Side-chain substitutions in a minibinder against a Shewanella DP-EP family protein

The target was a DP-EP family protein from Shewanella, possibly a single domain of it: MLKATKSAESTPATVTVIVTVNLNVNGAPVFTYSDENIVINEETTITYALTDNTGKGLKFNGVAFCNPFDGIIDSVNVINNGDSIELTDTDKIVGTTSFQFILTNTVNTLLLVSADPQVINKNKD

The starting design was an 89-residue minibinder: QRYYYTERNLRIIAGSLAASILALAEGRLPERQRRLALQHLRAIREFVRANRRDPEFRRAIRSAIARVRRRVRGNPKARRYFEFVFGDQ

The two are predicted to dock like this:
Amino acid sequence: MLKATKSAESTPATVTVIVTVNLNVNGAPVFTYSDENIVINEETTITYALTDNTGKGLKFNGVAFCNPFDGIIDSVNVINNGDSIELTDTDKIVGTTSFQFILTNTVNTLLLVSADPQVINKNKD
Amino acid sequence: QRYYYTERNLRIIAGSLAASILALAEGRLPERQRRLALQHLRAIREFVRANRRDPEFRRAIRSAIARVRRRVRGNPKARRYFEFVFGDQ
């Protein structure tokens, strides 16, 4: 009967990363992250929360995966009215995936891609 | 208004979009990966549609559209996904 009770405790692990965007002296956006070395060993939801210091009204729009079909990330959900984006891993595929954030604003008049790829390492547990 | 339509941003998005279109056209994606690819196409389509009347935007994305078009050339199913995204351009 352990399998029946396990469904009641099946909340995926969560990790939160703060993504901060500032403008440099030339007015170009600069991305910084509270953690750049994400390692997951189990079903995990990774939430990226935006701190936008640019004054441009940035919102997450999605991600551009470097290899969109490696299977490591199962879903991408923009939440909190674009102030967060969740990447979910619910499978057993191990490996490394990488992506860049795509941001826009509420009225879709700008398009911004994060400068450096973000990396997620999925290990077997 | 200032727009962040850098060549680098557009090249990254064009590359990712082309990969998604080709994978969709192949028709062998697991359901979860198919949904991710379609989500990507829809997001770009809405952005393109929202800005299609802006002359500066139209000029900036010309090279990116050409990159995706070259990648899907010769593949009728991929061409249909390309038209879904860019058909009003």

All structures were generated by modelling, and every effect on binding was predicted from them, not measured.

Round 1 combined Ser16Met and Ala23Ile in the binder's first helix, and computed binding went down sharply. In the parent, here the starting design, Ser16 lay against target Ala64 and Ala23 against target Phe69. The variant could not be placed reliably on the target. Both new side chains are larger, so crowding is plausible at either site.

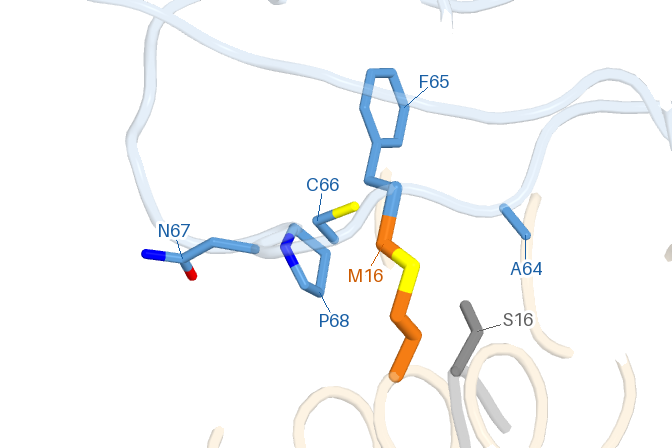
Ser16Met near target Ala64 to Pro68, with the old side chain in gray, the new one in orange and target residues in blue. Each close-up shows one of several predicted models, with close polar atoms joined by dashes; the text goes by what most predictions agree on, which may be fewer bonds.

Round 2 paired Ala23Ile with Arg32Asn, which was predicted to be deleterious. Arg32, in the binder's second helix, had formed a salt bridge with target Asp74. Asparagine is shorter and uncharged, so it cannot form that ion pair. The variant's pose was uncertain, however, and added bulk beside target Phe69 may also have contributed.

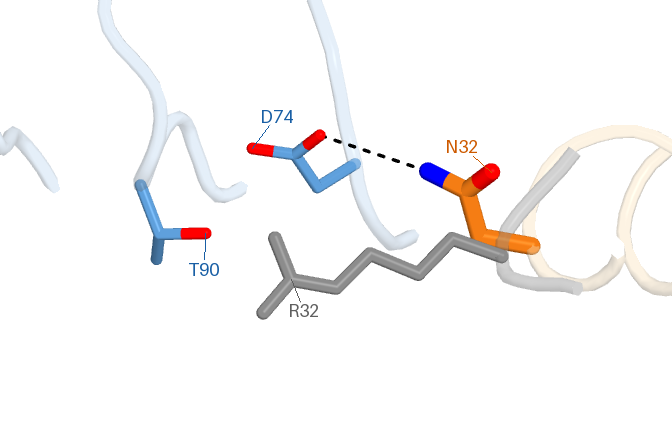
Arg32Asn with target Asp74 and Thr90.

Leu29Phe, in round 3, came out behind in the prediction. Leu29 sat in the loop between the binder's first two helices, resting on target Phe69. No dependable pose emerged for the variant. Both side chains are hydrophobic, which suggests that the larger, rigid ring was a poorer match in shape.

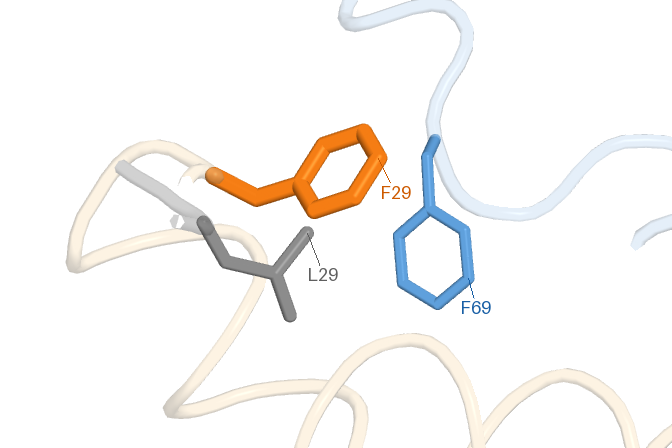
Leu29Phe beside target Phe69, with the variant overlaid on the parent's pose.

Round 4 introduced Leu36Asn, and the variant was predicted to bind more weakly. From the second helix, Leu36 had covered Ser75 and Val76 on a target strand. The new contacts could not be established, but a polar amide probably made a poor replacement for hydrocarbon against the valine.

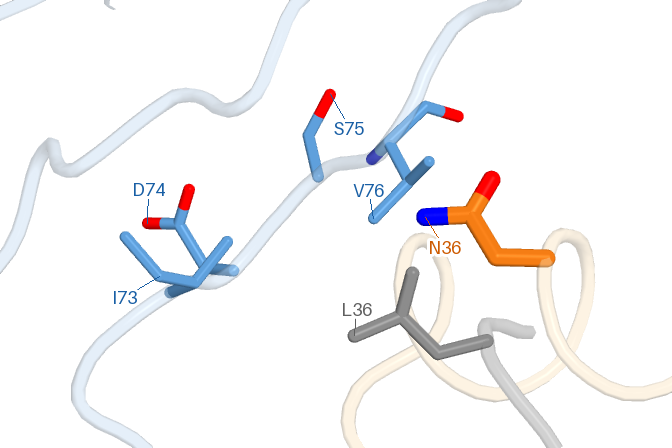
Leu36Asn with target Ile73, Asp74, Ser75 and Val76.

In round 5, Arg8Ile and Arg32His together were expected to hurt considerably. Arg8, in the first helix, had lain against target Ala115 and hydrogen-bonded to its backbone. An isoleucine side chain cannot make that bond, and histidine, short and mostly neutral, is a poor partner for target Asp74. With no trustworthy model of the complex, either loss remained a possible cause.

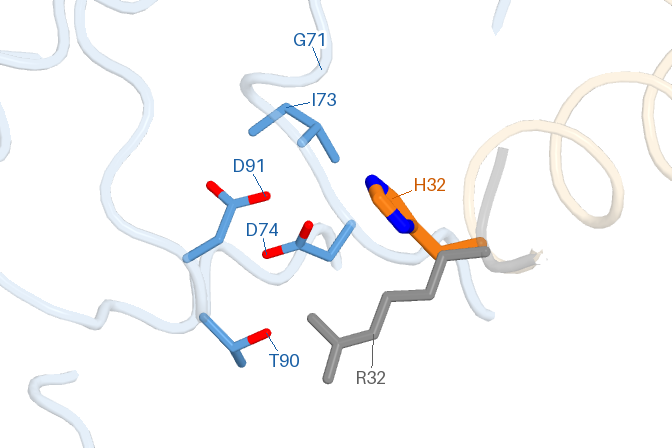
Arg32His with target Gly71, Ile73, Asp74, Thr90 and Asp91.

With Phe47Met in round 6, computed binding fell. Phe47, late in the second helix, had nestled against Asn108, Leu110 and Leu111 of a target loop. The variant had no well-defined pose. Methionine is also hydrophobic, but its flexible, unbranched chain may have fitted this patch less well.

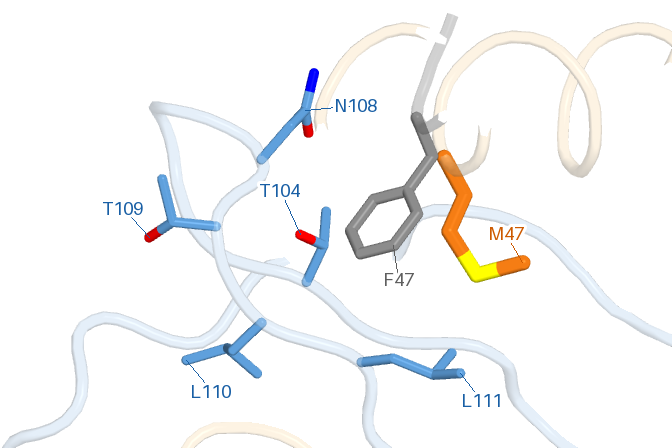
Phe47Met with target Thr104 and Asn108 to Leu111.

Round 7 tested Ala19Tyr, which was predicted to weaken binding. Ala19, in the first helix, had only grazed target Pro68 and Phe69. The modelling did not settle on a position for the variant, so the idea that a broad ring fitted badly beside this loop remained an inference.

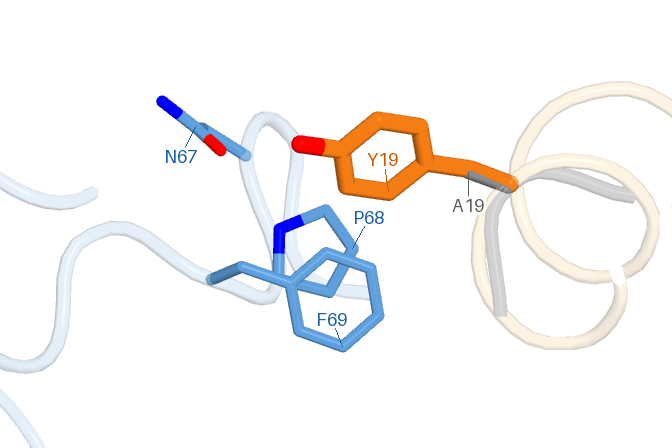
Ala19Tyr near target Asn67, Pro68 and Phe69, with the variant overlaid on the parent's pose.

Tyr3Ser, in round 8, came out far behind in the prediction. Tyr3, in the binder's N-terminal loop, had made only glancing contact with target Thr109 and Leu110, and the variant could not be positioned with confidence. Those faint contacts did not explain so large an effect.

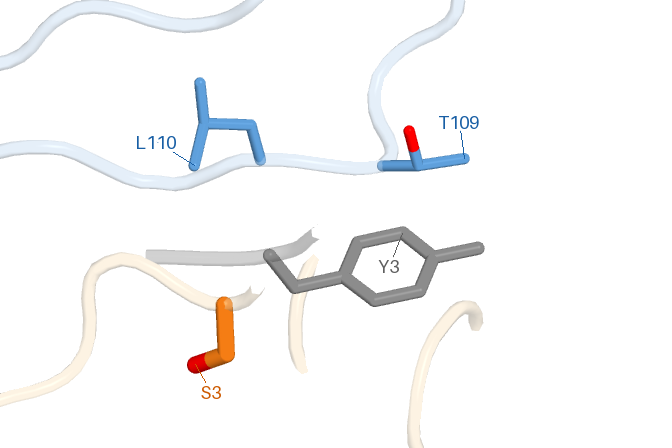
Tyr3Ser with target Thr109 and Leu110.

Round 9 brought together Arg32Lys and Gln39Ser, and computed binding went down. Lysine kept the positive charge that had paired with target Asp74, though without arginine's forked hydrogen-bonding group. Gln39, in the second helix, had bonded to the backbone of target Val76, which serine may have been too short to reach. The pose was unreliable, and the two effects could not be separated.

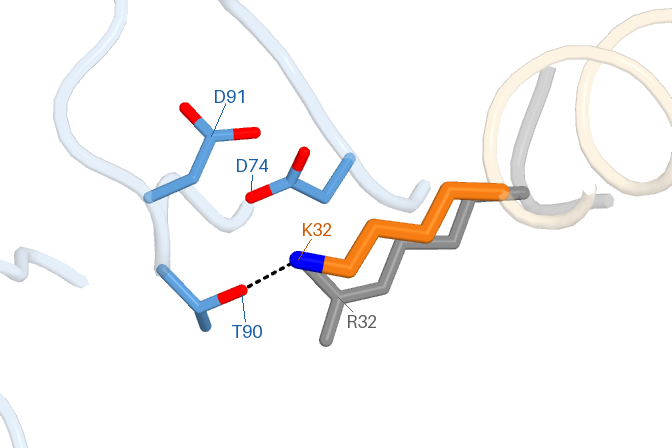
Arg32Lys with target Asp74, Thr90 and Asp91.

Gln39Leu and Ala43Glu, in round 10, were jointly predicted to be deleterious. Leucine removed the amide that had bonded to target Val76. One helical turn along, glutamate added size and charge where Ala43 had just brushed target Asn61. Either could have been costly, and no firm pose was available to distinguish them.

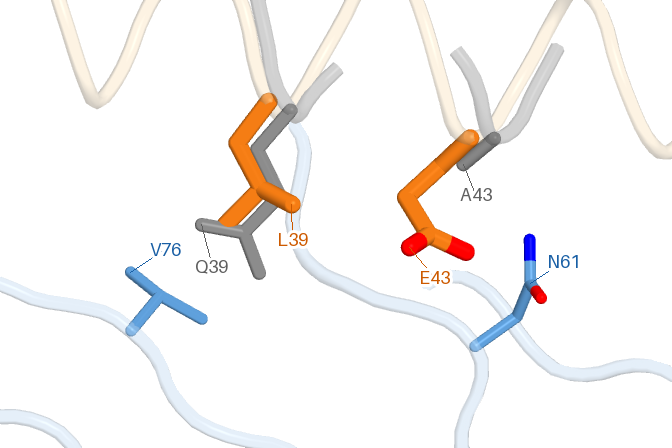
Gln39Leu and Ala43Glu with target Asn61 and Val76.

Round 11 combined Ser16Thr with Leu36Ala, giving a variant predicted to bind much more weakly. Its placement was uncertain. Alanine presumably left target Ser75 and Val76 less covered, consistent with round 4, but threonine's extra methyl group beside target Ala64 could have shared responsibility.

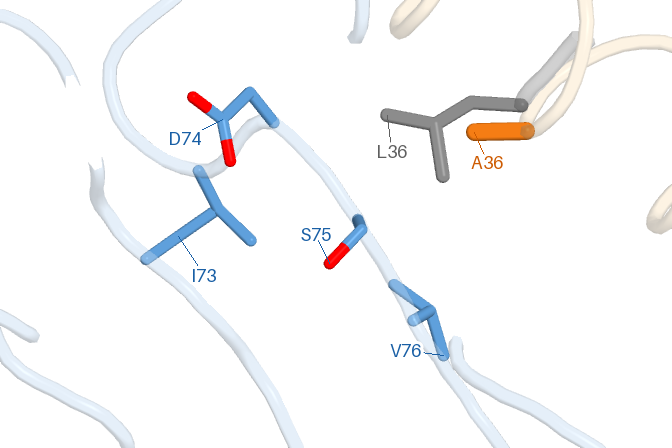
Leu36Ala with target Ile73, Asp74, Ser75 and Val76.

In round 12, Ala19Phe with Ala43Leu was expected to hurt. The two alanines had lain at the fringes of the interface, the first by target Pro68 and Phe69 and the second by target Asn61. Enlarging both yielded no convincing complex. The result echoed that for tyrosine at position 19, although the leucine might also have interfered.

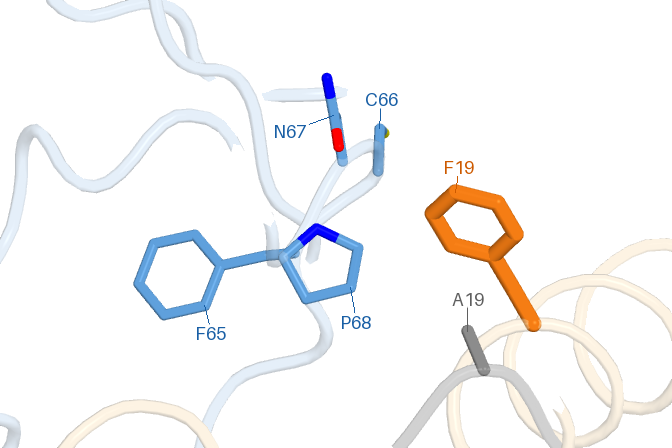
Ala19Phe with target Phe65, Cys66, Asn67 and Pro68.

Round 13 paired Ser20Asp with Gln33His and came out behind in the prediction. Ser20, in the first helix, had skimmed target Phe69, while Gln33, in the second, lay against target Gly71. A carboxylate near an aromatic face, or a stiff ring against the target loop, might have been unfavorable, but the pose was too uncertain to tell.

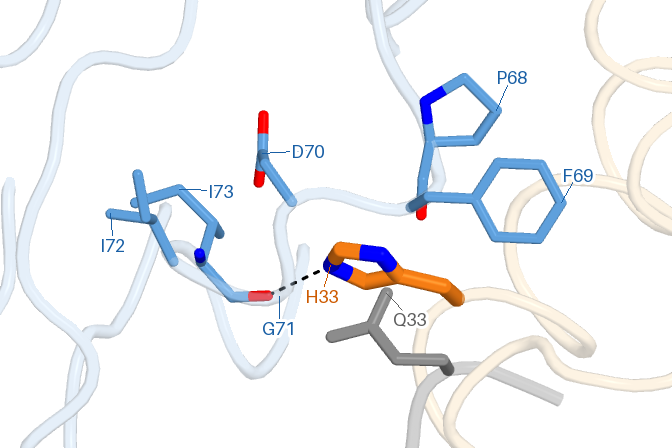
Gln33His with the target segment from Pro68 to Ile73.

Round 14 introduced Ala19Arg and Ile61Val, and computed binding went up. Where alanine had made little contact, Arg19 lay along target Pro68 and hydrogen-bonded to the backbone of target Cys66. A flexible chain with a donor at its tip may have suited this loop better than the aromatic rings had. Binder position 61, in the third helix, had no consistent target contact before or after, so arginine was the likelier contributor, though it was not tested alone.

Elsewhere, binder Arg2 and Tyr4 gained backbone-to-backbone bonds with target Leu111 and Val113, respectively, while Arg8 lost its bond to target Ala115. This variant became the parent.

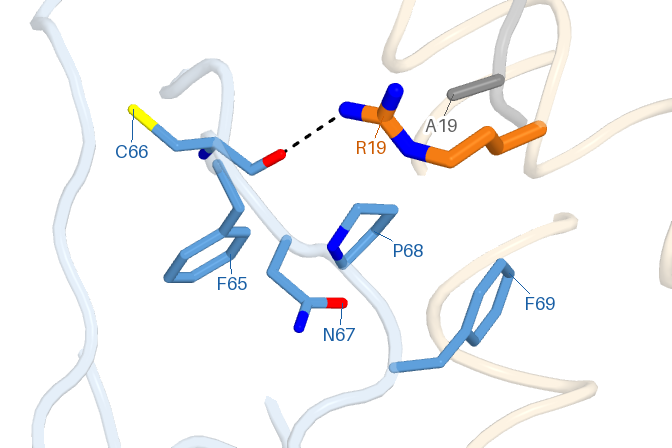
Ala19Arg with the target segment from Phe65 to Phe69.

Thr6Val and His40Phe, in round 15, were predicted to be strongly beneficial. Neither original residue had kept steady contact with the target. Phe40, in the second helix, now rested on target Ala64 and Ile102, nonpolar strand residues that plausibly suited a phenyl ring better than a polar imidazole. Val6, in the first helix, lightly touched target Thr109 and Leu111.

The binder also shifted. Its Asn9 gained a bond to the backbone of target Leu111 and contact with Leu111 and Leu112, while its Arg2 lost bonds to target Thr109 and Leu111. The gain could not be assigned to one substitution, and both were carried forward.

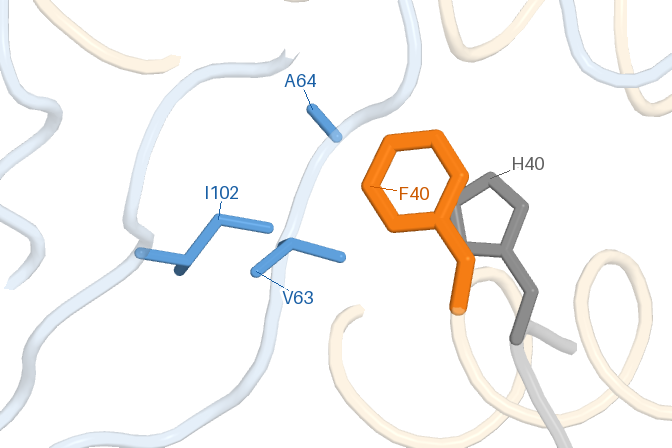
His40Phe with target Val63, Ala64 and Ile102.

Round 16 made the single substitution Phe47Leu, and the variant was predicted to bind more tightly. Phenylalanine had contacted the target loop from Asn108 through Leu111, whereas leucine kept Asn108 and Leu111. Meanwhile, binder Tyr5 gained contact with target Lys56, Leu110 and Leu112, and binder Ser16 lost a bond to the backbone of target Phe65. A compact, branched side chain may have let the binder settle differently against the loop. Methionine had fared otherwise, though in an earlier parent. This variant became the new parent.

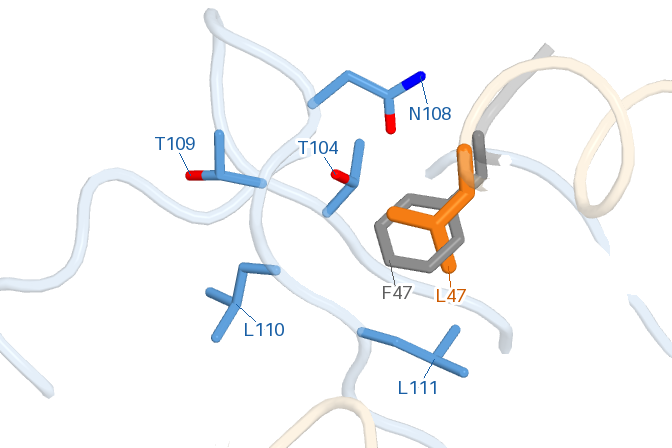
Phe47Leu with target Thr104 and Asn108 to Leu111.

Leu47Val, in round 17, was predicted to be neutral. The shorter valine gave up leucine's close contacts and only brushed target Thr104, Asn108 and Leu110. Binder Val6 gained contact with target Leu111 and Ala43 with target Asn61, while Gln33 and Glu46 lost bonds to target Ile73 and Asn108. These changes may have offset one another. The parent kept leucine.

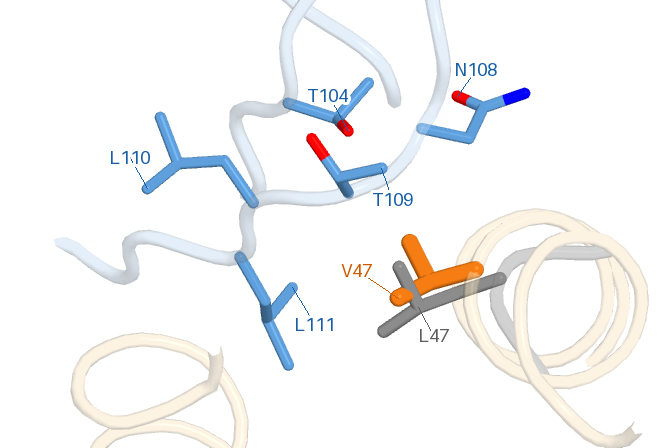
Leu47Val with target Thr104 and Asn108 to Leu111.

In round 18, Ile12Leu left computed binding about the same. Ile12, in the first helix, had rested on target Ala115, and leucine made only light contact with that residue and target Gln100. The exact branching seemed to matter little here, and isoleucine was retained.

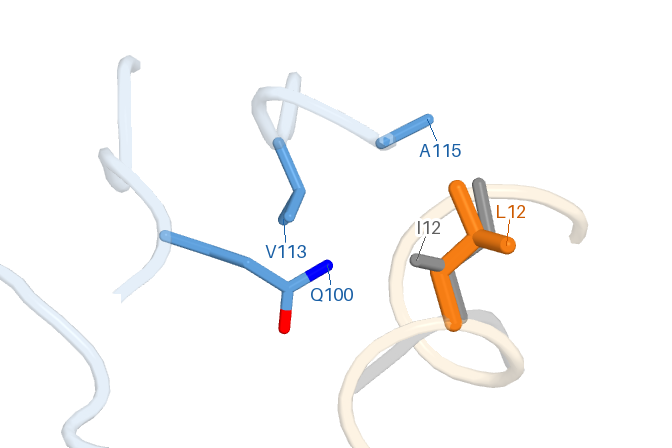
Ile12Leu with target Gln100, Val113 and Ala115.

The best design overall came from round 16 and carried Thr6Val, Ala19Arg, His40Phe, Phe47Leu and Ile61Val. It had a confidently modelled interface and was predicted to bind much more tightly than the starting design: QRYYYVERNLRIIAGSLARSILALAEGRLPERQRRLALQFLRAIRELVRANRRDPEFRRAVRSAIARVRRRVRGNPKARRYFEFVFGDQ

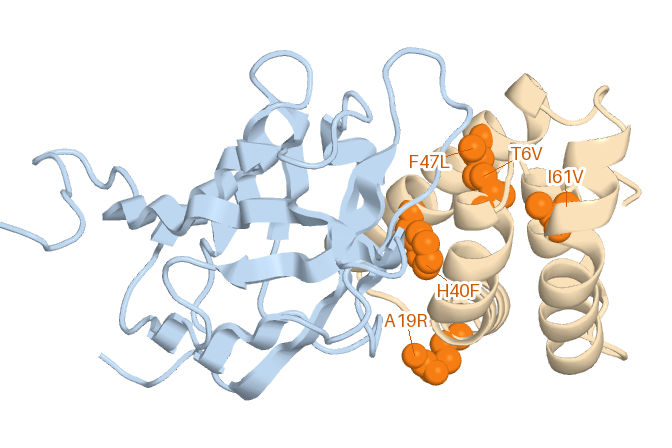
The final complex, with the target in pale blue, the binder in pale orange and side chains that differ from the start as orange spheres.

For this target, the predictions favored hydrophobic side chains of suitable shape on the binder's first two helices and their connecting loop. Leu36 covered target Phe65, Ser75 and Val76, Phe40 covered target Ala64 and Ile102, and Ala23 and Leu29 met target Pro68 and Phe69. Along the target stretch from Asn108 to Ala115, the binder presented Tyr5, Val6, Leu10, Ile12, Ile13 and Leu47. Position 47 did best with a branched aliphatic residue, leucine or valine, and position 12 accepted either isoleucine or leucine.

The favored polar side chains mostly reached the target's backbone: Tyr5 bonded to Gly27, Asn9 to Leu111 and Val113, Arg19 to Cys66, Gln33 to Ile73, Gln39 to Val76, and Asn51 to Asn108. Binder Arg32 supplied the positive charge for target Asp74 and Asp91.

The predictions argued most directly against an aromatic ring at binder position 19 or 29, asparagine at 36, methionine at 47 and serine at 3, the last three of these positions each having been tested alone in the starting design, as were 19 and 29. They also favored keeping positions 16, 23 and 43 small and retaining Arg32 and Gln39, though that evidence came only from paired substitutions with uncertain poses.